The target is dihydrofolate reductase from Ureaplasma: MLKLIWCQTLNGGISKNNKLPWYIKEELDHFYKTTKNHKIIMGKNTFDSLDQKPLNNRTNIIFSSIMQTPEDESYFVTNDFQQVLNDAKKEDIFIIGGKELFDIFLAYADVLIVSVLKDYYDCDLYMKVDYNNFNLDKQDVYDNFIVNYYSNKKEK

The starting design is an 81-residue minibinder: MRKERFRIELDDGTIAIADAKIKKEKDGDGNPLWVVEVEVEFDNNGRGLRKQPLPLRFKKKQSDEKIKEFLKILIEYLRLQ

Predicted structure:
């Protein structure tokens, strides 16, 4: 399944100056537990925000037309959109950001995993999602955020 | 299992109604899990009355006041969609 995972403010804010304006350890732990041992796909700007350090215990894939897979294969690079969709039929693949990559893959998403923060944070980049094609299935509630699980209404 | 009906004042002064069934379960690791099976009913910013199931899962037992606080957050989030 193709899964999109992100953390946002109440009104959809996801970053300020290409960085997260928050640090919430329990949300990072949720993100790690959810994506562990899976393929994660991110844009170049998101990878740069991680200081180009691949995330441990996950297969790191950068969606880029200008980067190349390094010889040590510490991460992989692709620009093959259709191959990502085909691979998602065989295994769970997580799109982890940023906004441009979410906007590209949203129409094909099977699952959205959306952490909504309790507190206000000033942001300059916002997710705008049409939830009409999704069911809100359940919520995991934490002290400082709520994880919302959405599934696509597609007939199978 | 405990049943409650909550009245939740939203930021625009309207009242949401939440019909909740509160129960204790265990997660896949055998740890305690407090489940609130709730349906909320609210004015969707003048777009009509919306009824929404919201199965909440808590790792810690919550007071009714805390449950209402989290429900308000979720309802306001949904109203911004």
């Amino acid at each position: 399944m193709l899964k999109l995972i992100w953390c946002q403010t109440l009104n959809g804010g996801i970053s300020k100056n290409n960085k997260l304006p928050w640090y919430i350890k329990e949300e990072l732990d949720h993100f790690y537990k959810t994506t562990k041992n899976h393929k994660i796909i991110m844009g170049k700007n998101t990878f740069d925000s991680l200081d180009q350090k691949p995330l441990n215990n996950r297969t790191n894939i950068i969606f880029s037309s200008i980067m190349q897979t390094p010889e040590d294969e510490s991460y992989f690079v692709t620009n093959d959109f259709q191959q990502v969709l085909n691979d998602a039929k065989k295994e769970d693949i997580f799109i982890i950001g940023g906004k441009e990559l979410f906007d590209i893959f949203l129409a094909y998403a099977d699952v959205l995993i959306v952490s909504v923060l309790k507190d206000y944070y000033d942001c300059d980049l916002y997710m705008k999602v049409d939830y009409n094609n999704f069911n809100l299935d359940k919520q995991d509630v934490y002290d400082n955020f709520i994880v919302n699980y959405y599934s696509n209404k597609k007939e199978k | 299992m405990r049943k409650e009906r909550f009245r939740i004042e939203l930021d625009d002064g309207t009242i949401a109604i939440a019909d909740a069934k509160i129960k204790k379960e265990k997660d896949g690791d055998g740890n305690p899990l407090w489940v609130v099976e709730v349906e909320v009913e609210f004015d969707n910013n003048g777009r009509g009355l919306r009824k929404q199931p919201l199965p909440l899962r808590f790792k810690k037992k919550q007071s009714d006041e805390k449950i209402k606080e989290f429900l308000k957050i979720l309802i306001e989030y949904l109203r911004l969609q």

The site is a stretch of the target's β-sheet and nearby loops. The binder's fourth strand pairs backbone to backbone with target Q139 and V141, while its helix lies across target V116, I146 and Y150 and reaches the loop residues L10, N11 and K118. Every structure and outcome here is a computed prediction, untested by experiment.

Problem: The first variant combines L49I, F70N and L80F. On the binder's strand, L49 has no lasting target contact; on its helix, F70 rests against target V141 and I146, and L80 against target L10 and N11. What consequence do these mutations have for binding?

Solution: Predicted binding becomes stronger, and this becomes the working design. N70 keeps the old contacts and adds a hydrogen bond to target K118, F80 keeps leucine's partners, and I49 stays off the interface. Elsewhere, two like-charge encounters and a salt bridge disappear, and binder Y77 gains contact with target N148. The hydrogen bond may help, but no single mutation can take the credit.

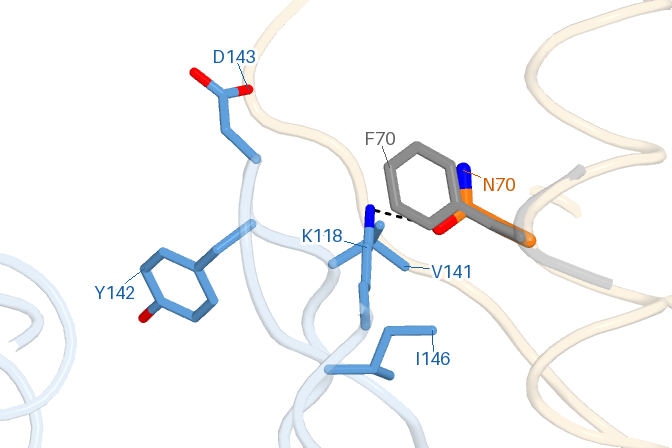
F70N, with the old side chain gray, the new one orange, and target residues including K118, V141 and I146 blue. Here and below, any dashes link polar atoms that lie close in one sampled model; the text follows the consensus of the predictions, so the two can differ.

Problem: I73A shortens a helix residue that sits against target K118 and I146. Is this variant a stronger binder than the working design, or a weaker one?

Solution: A much weaker one, by prediction. Alanine loses both contacts and only grazes target L10, so isoleucine's nonpolar bulk probably fills space between helix and target.

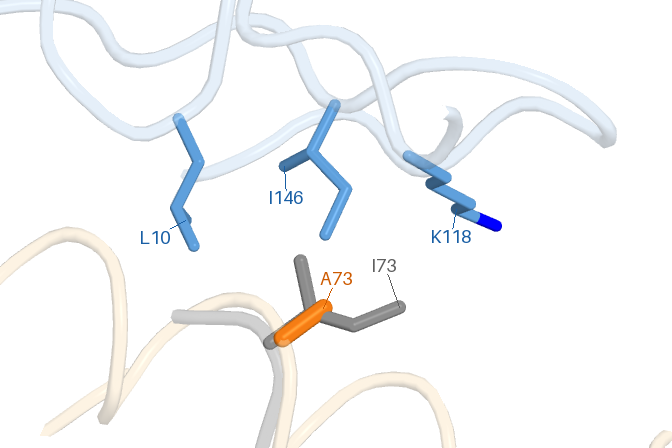
I73A beside target L10, K118 and I146.

Problem: P53, on the binder's strand, only brushes target L136. In which direction does P53V push binding?

Solution: Predicted binding stays about where it is, and proline is retained. Valine also just brushes L136, suggesting a peripheral position.

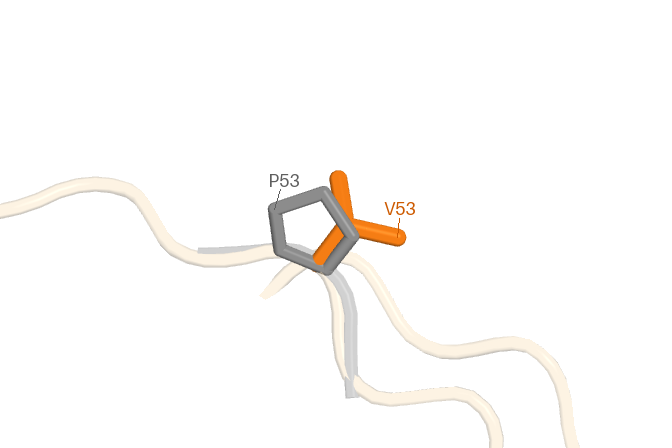
P53V, with no target residue near enough to draw.

Problem: E76, on the binder's helix, makes glancing contact with target L10. Should E76S be considered a gain-of-binding variant?

Solution: Yes, it gains predicted binding and joins the working design. Serine touches L10 just as lightly, while binder I73 and Y77 lose packing against target I146 and Y150, respectively. The contacts don't explain the gain.

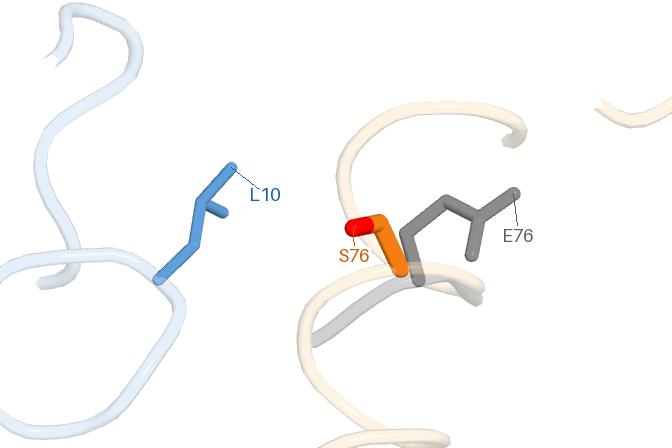
E76S near target L10.

Problem: L54Y, L56R and F58I change the binder's strand, where L54 meets target Q139, F58 meets target V141, and L56 meets both. What do they do to binding?

Solution: Predicted binding becomes far weaker, and the binder has no reliable placement. Disrupted packing along the paired strands is plausible, though the three effects can't be separated.

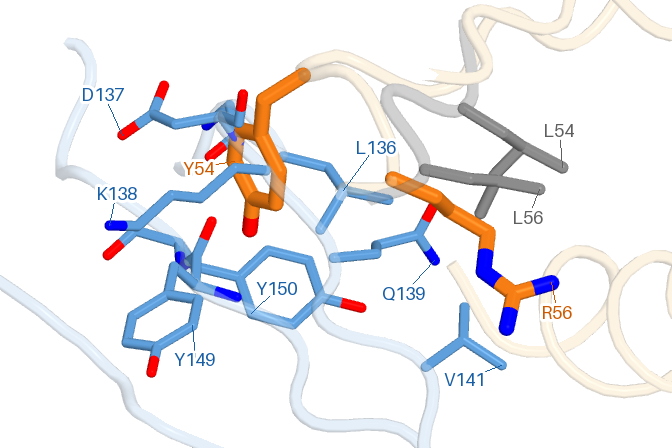
L54Y and L56R, overlaid on the earlier design's pose, near target L136, Q139 and V141.

Problem: Now L56R comes alone, replacing the leucine against target Q139 and V141. Stronger than the working design, or weaker?

Solution: Far weaker in the prediction, again without a dependable pose. This mutation suffices to upset the interface, probably because long, charged arginine suits the nonpolar V141 poorly.

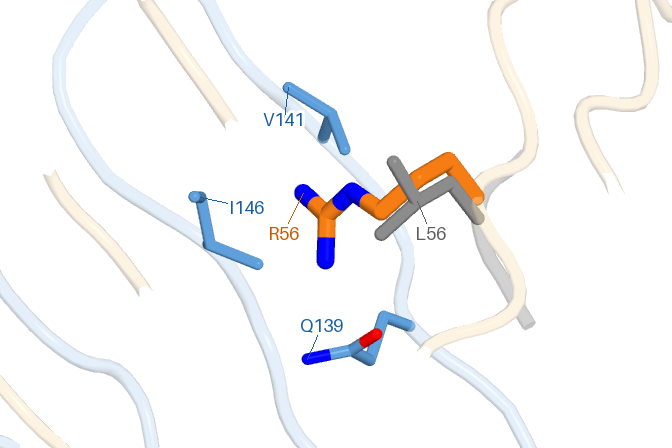
L56R, overlaid on the earlier design's pose, with target Q139, V141 and I146.

Problem: On the binder's helix, L74 lies against target Q139 and I146, S76 skims target L10, and F80 covers target L10 and N11. Which way do L74F, S76E and F80R push binding?

Solution: Downward, by prediction. F74 keeps Q139 but trades I146 for target L136 and N148, E76 makes no stable contact, and R80 hardly reaches L10. Binder Y77 and Q81 also lose their hydrogen bonds to target Y150. The larger ring may shift the helix, but the variant also undoes the favorable E76S, so the cause is uncertain.

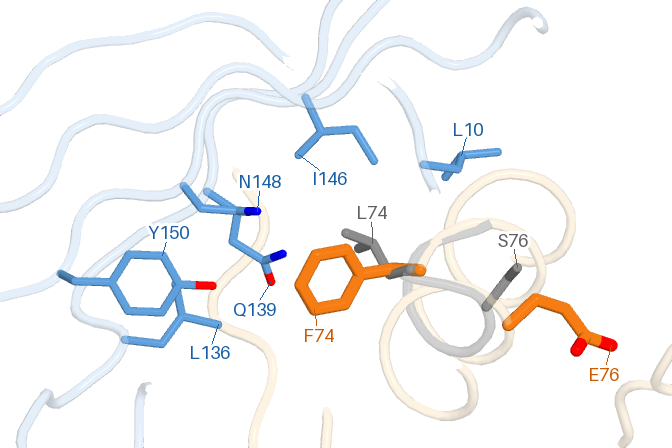
L74F and S76E among target L10, L136, Q139, I146, N148 and Y150.

Problem: L74H changes only the leucine against target Q139 and I146. Does it count as a gain-of-binding variant?

Solution: No, it loses a great deal of predicted binding. Histidine forms a hydrogen bond to Q139 but gives up leucine's packing. A new polar bond apparently cannot pay for the lost nonpolar fit.

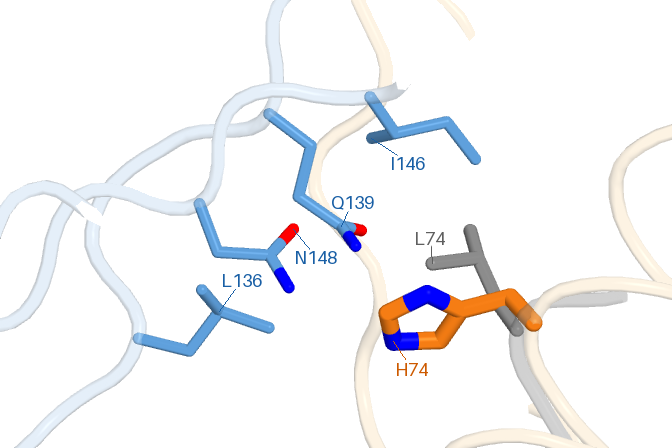
L74H with target L136, Q139, I146 and N148.

Problem: Binder P55 lies along target residues 136 to 139 and shares a backbone hydrogen bond with Q139. Binder N70 bonds to target K118, and F80 rests on target L10 and N11. What consequence do P55S, N70Y and F80E have together?

Solution: Modelled binding becomes much weaker. S55 keeps only the backbone bond, Y70 swaps its hydrogen bond for packing against target K118 and V141, and E80 has no steady partner. Any of these losses could contribute.

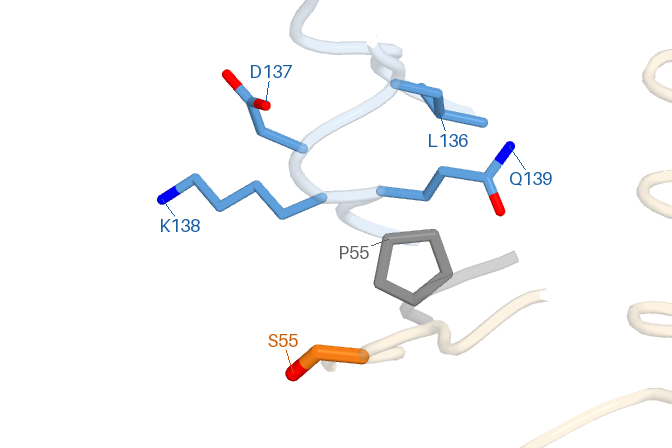
P55S alongside target L136, D137, K138 and Q139.

Problem: Helix residue Y77 presses on target V116 and N148 and hydrogen-bonds to target Y150. Which better describes Y77L: a stronger binder than the working design, or a weaker one?

Solution: Neither; it is predicted to bind about equally, and tyrosine stays. Leucine contacts target L10 and V116, while the bonds from binder positions 77 and 81 to Y150 vanish. Nonpolar contact seems to be enough here.

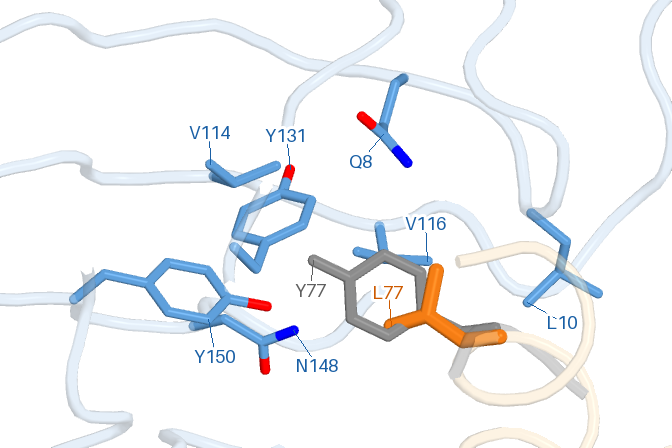
Y77L with target residues including L10, V116, N148 and Y150.

Problem: L54S replaces a strand leucine that leans on target Q139. In which direction does it move binding?

Solution: Sharply downward in the prediction, leaving no trustworthy pose. Small, polar serine probably cannot supply the packing that leucine provides beside the paired backbones.

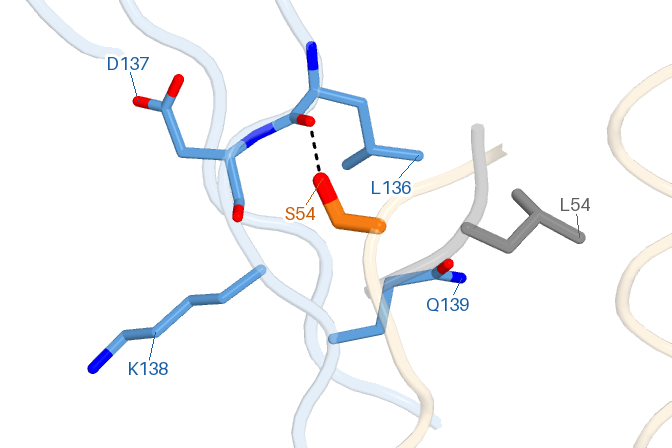
L54S near target L136, D137, K138 and Q139.

Problem: Binder L54 and L74 both touch target Q139, L74 also touches target I146, and Y77 engages target V116, N148 and Y150. Should L54E, L74A and Y77L together be considered a gain?

Solution: No, predicted binding falls steeply, and the binder's position becomes uncertain. Since Y77L alone is neutral, suspicion falls on the two lost leucines, one replaced by a charge and the other by a methyl group.

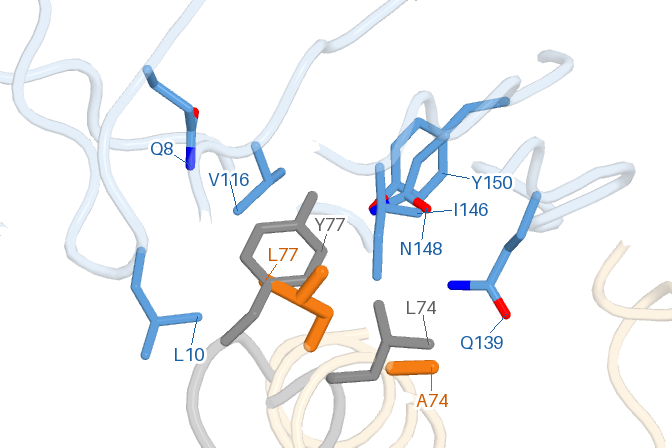
Y77L and L74A with target residues including V116, Q139, I146 and Y150.

Problem: P55Y replaces the strand proline that runs along target L136, D137, K138 and Q139. What happens to binding?

Solution: Computed binding becomes stronger, and Y55 enters the working design. Tyrosine lies against K138, keeps the backbone pairing with Q139 and adds another hydrogen bond to that residue. Binder L54 and I73 also regain contact with target L136 and I146, respectively. Unlike proline, tyrosine has a backbone NH and suits a strand. Serine, tried only in combination, has that NH too, but lacks a ring to cover lysine's carbon chain, which may matter.

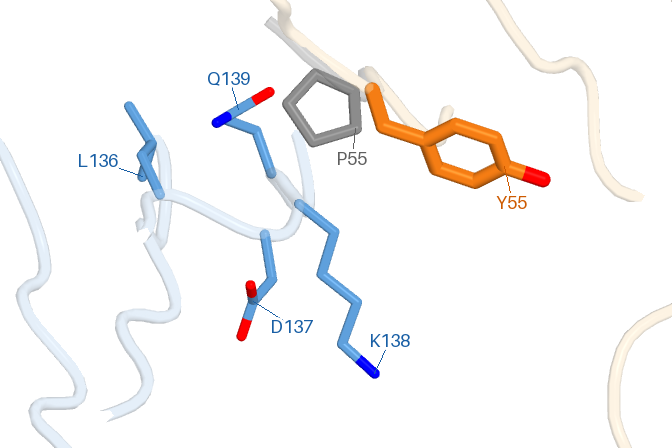
P55Y alongside target L136, D137, K138 and Q139.

Problem: F80E now comes alone, removing the helix's ring from target L10 and N11. Is the result a stronger binder or a weaker one?

Solution: Neither; expected binding is roughly equivalent, and F80 stays. Glutamate still contacts N11, and binder Y77 gains packing against target Y150. This tolerance hints that the earlier triple containing F80E suffers from its other mutations, although the background differs.

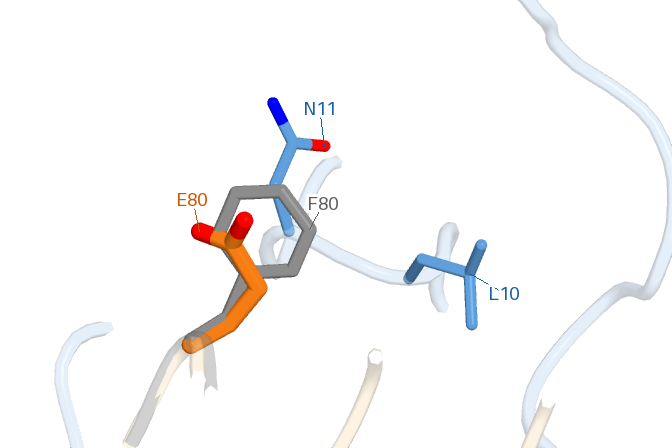
F80E beside target L10 and N11.

Problem: L74K puts lysine in place of the helix leucine touching target Q139 and I146. Where does it push binding?

Solution: Far downward, by prediction, with no convincing placement on the target. Burying a charge beside I146 is probably costly, consistent with the result for polar histidine.

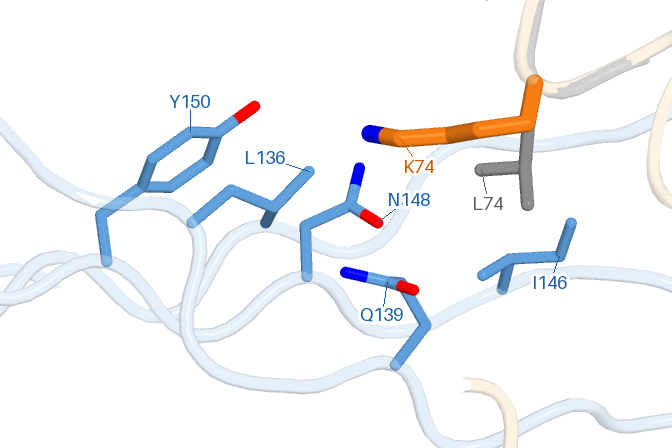
L74K among target L136, Q139, I146, N148 and Y150.

Problem: F58, on the binder's strand, rests against target V141. Is F58M a gain-of-binding variant?

Solution: No, predicted binding is essentially neutral, and F58 remains. Methionine keeps the V141 contact, suggesting that a flexible nonpolar chain can stand in for the ring.

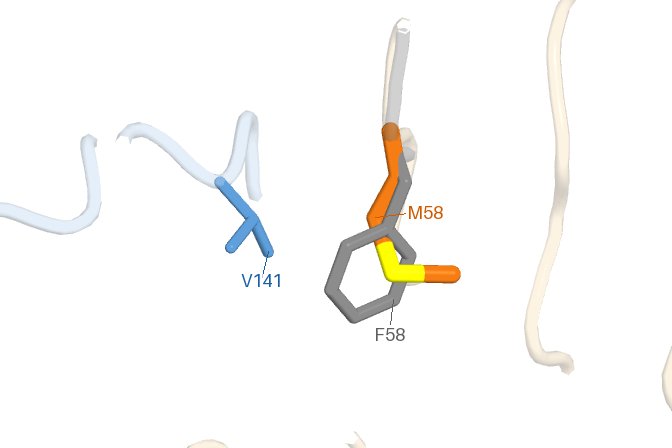
F58M beside target V141.

The best design carries L49I, P55Y, F70N, E76S and L80F, has a confidently modelled interface, and is predicted to bind far better than the start: MRKERFRIELDDGTIAIADAKIKKEKDGDGNPLWVVEVEVEFDNNGRGIRKQPLYLRFKKKQSDEKIKENLKILISYLRFQ

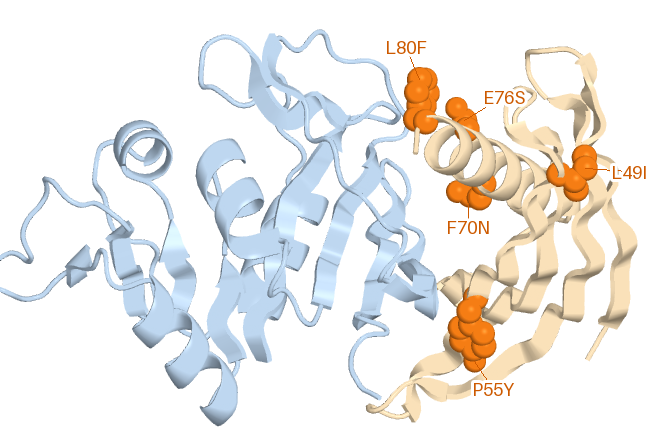
The final complex, with the target pale blue, the binder pale orange and the mutated side chains as orange spheres.

Against this target, the predictions favor a strand paired with target Q139 and V141, backed by a helix across the sheet. Binder L54, L56, I73 and L74 appear to carry the interface, with medium-sized nonpolar side chains against target Q139, V141, I146 and K118. Tyrosine is favored over proline at binder position 55, and serine over glutamate at 76. Binder N70 hydrogen-bonds to target K118 and binder R57 forms a salt bridge with target D140, though neither contribution is isolated.

There is more freedom at binder positions 53, 58, 77 and 80, which accept valine, methionine, leucine and glutamate, respectively. The predictions argue against shrinking I73, putting serine at 54, introducing a positive charge at 56 or 74, and trading the packing of L74 for a hydrogen bond.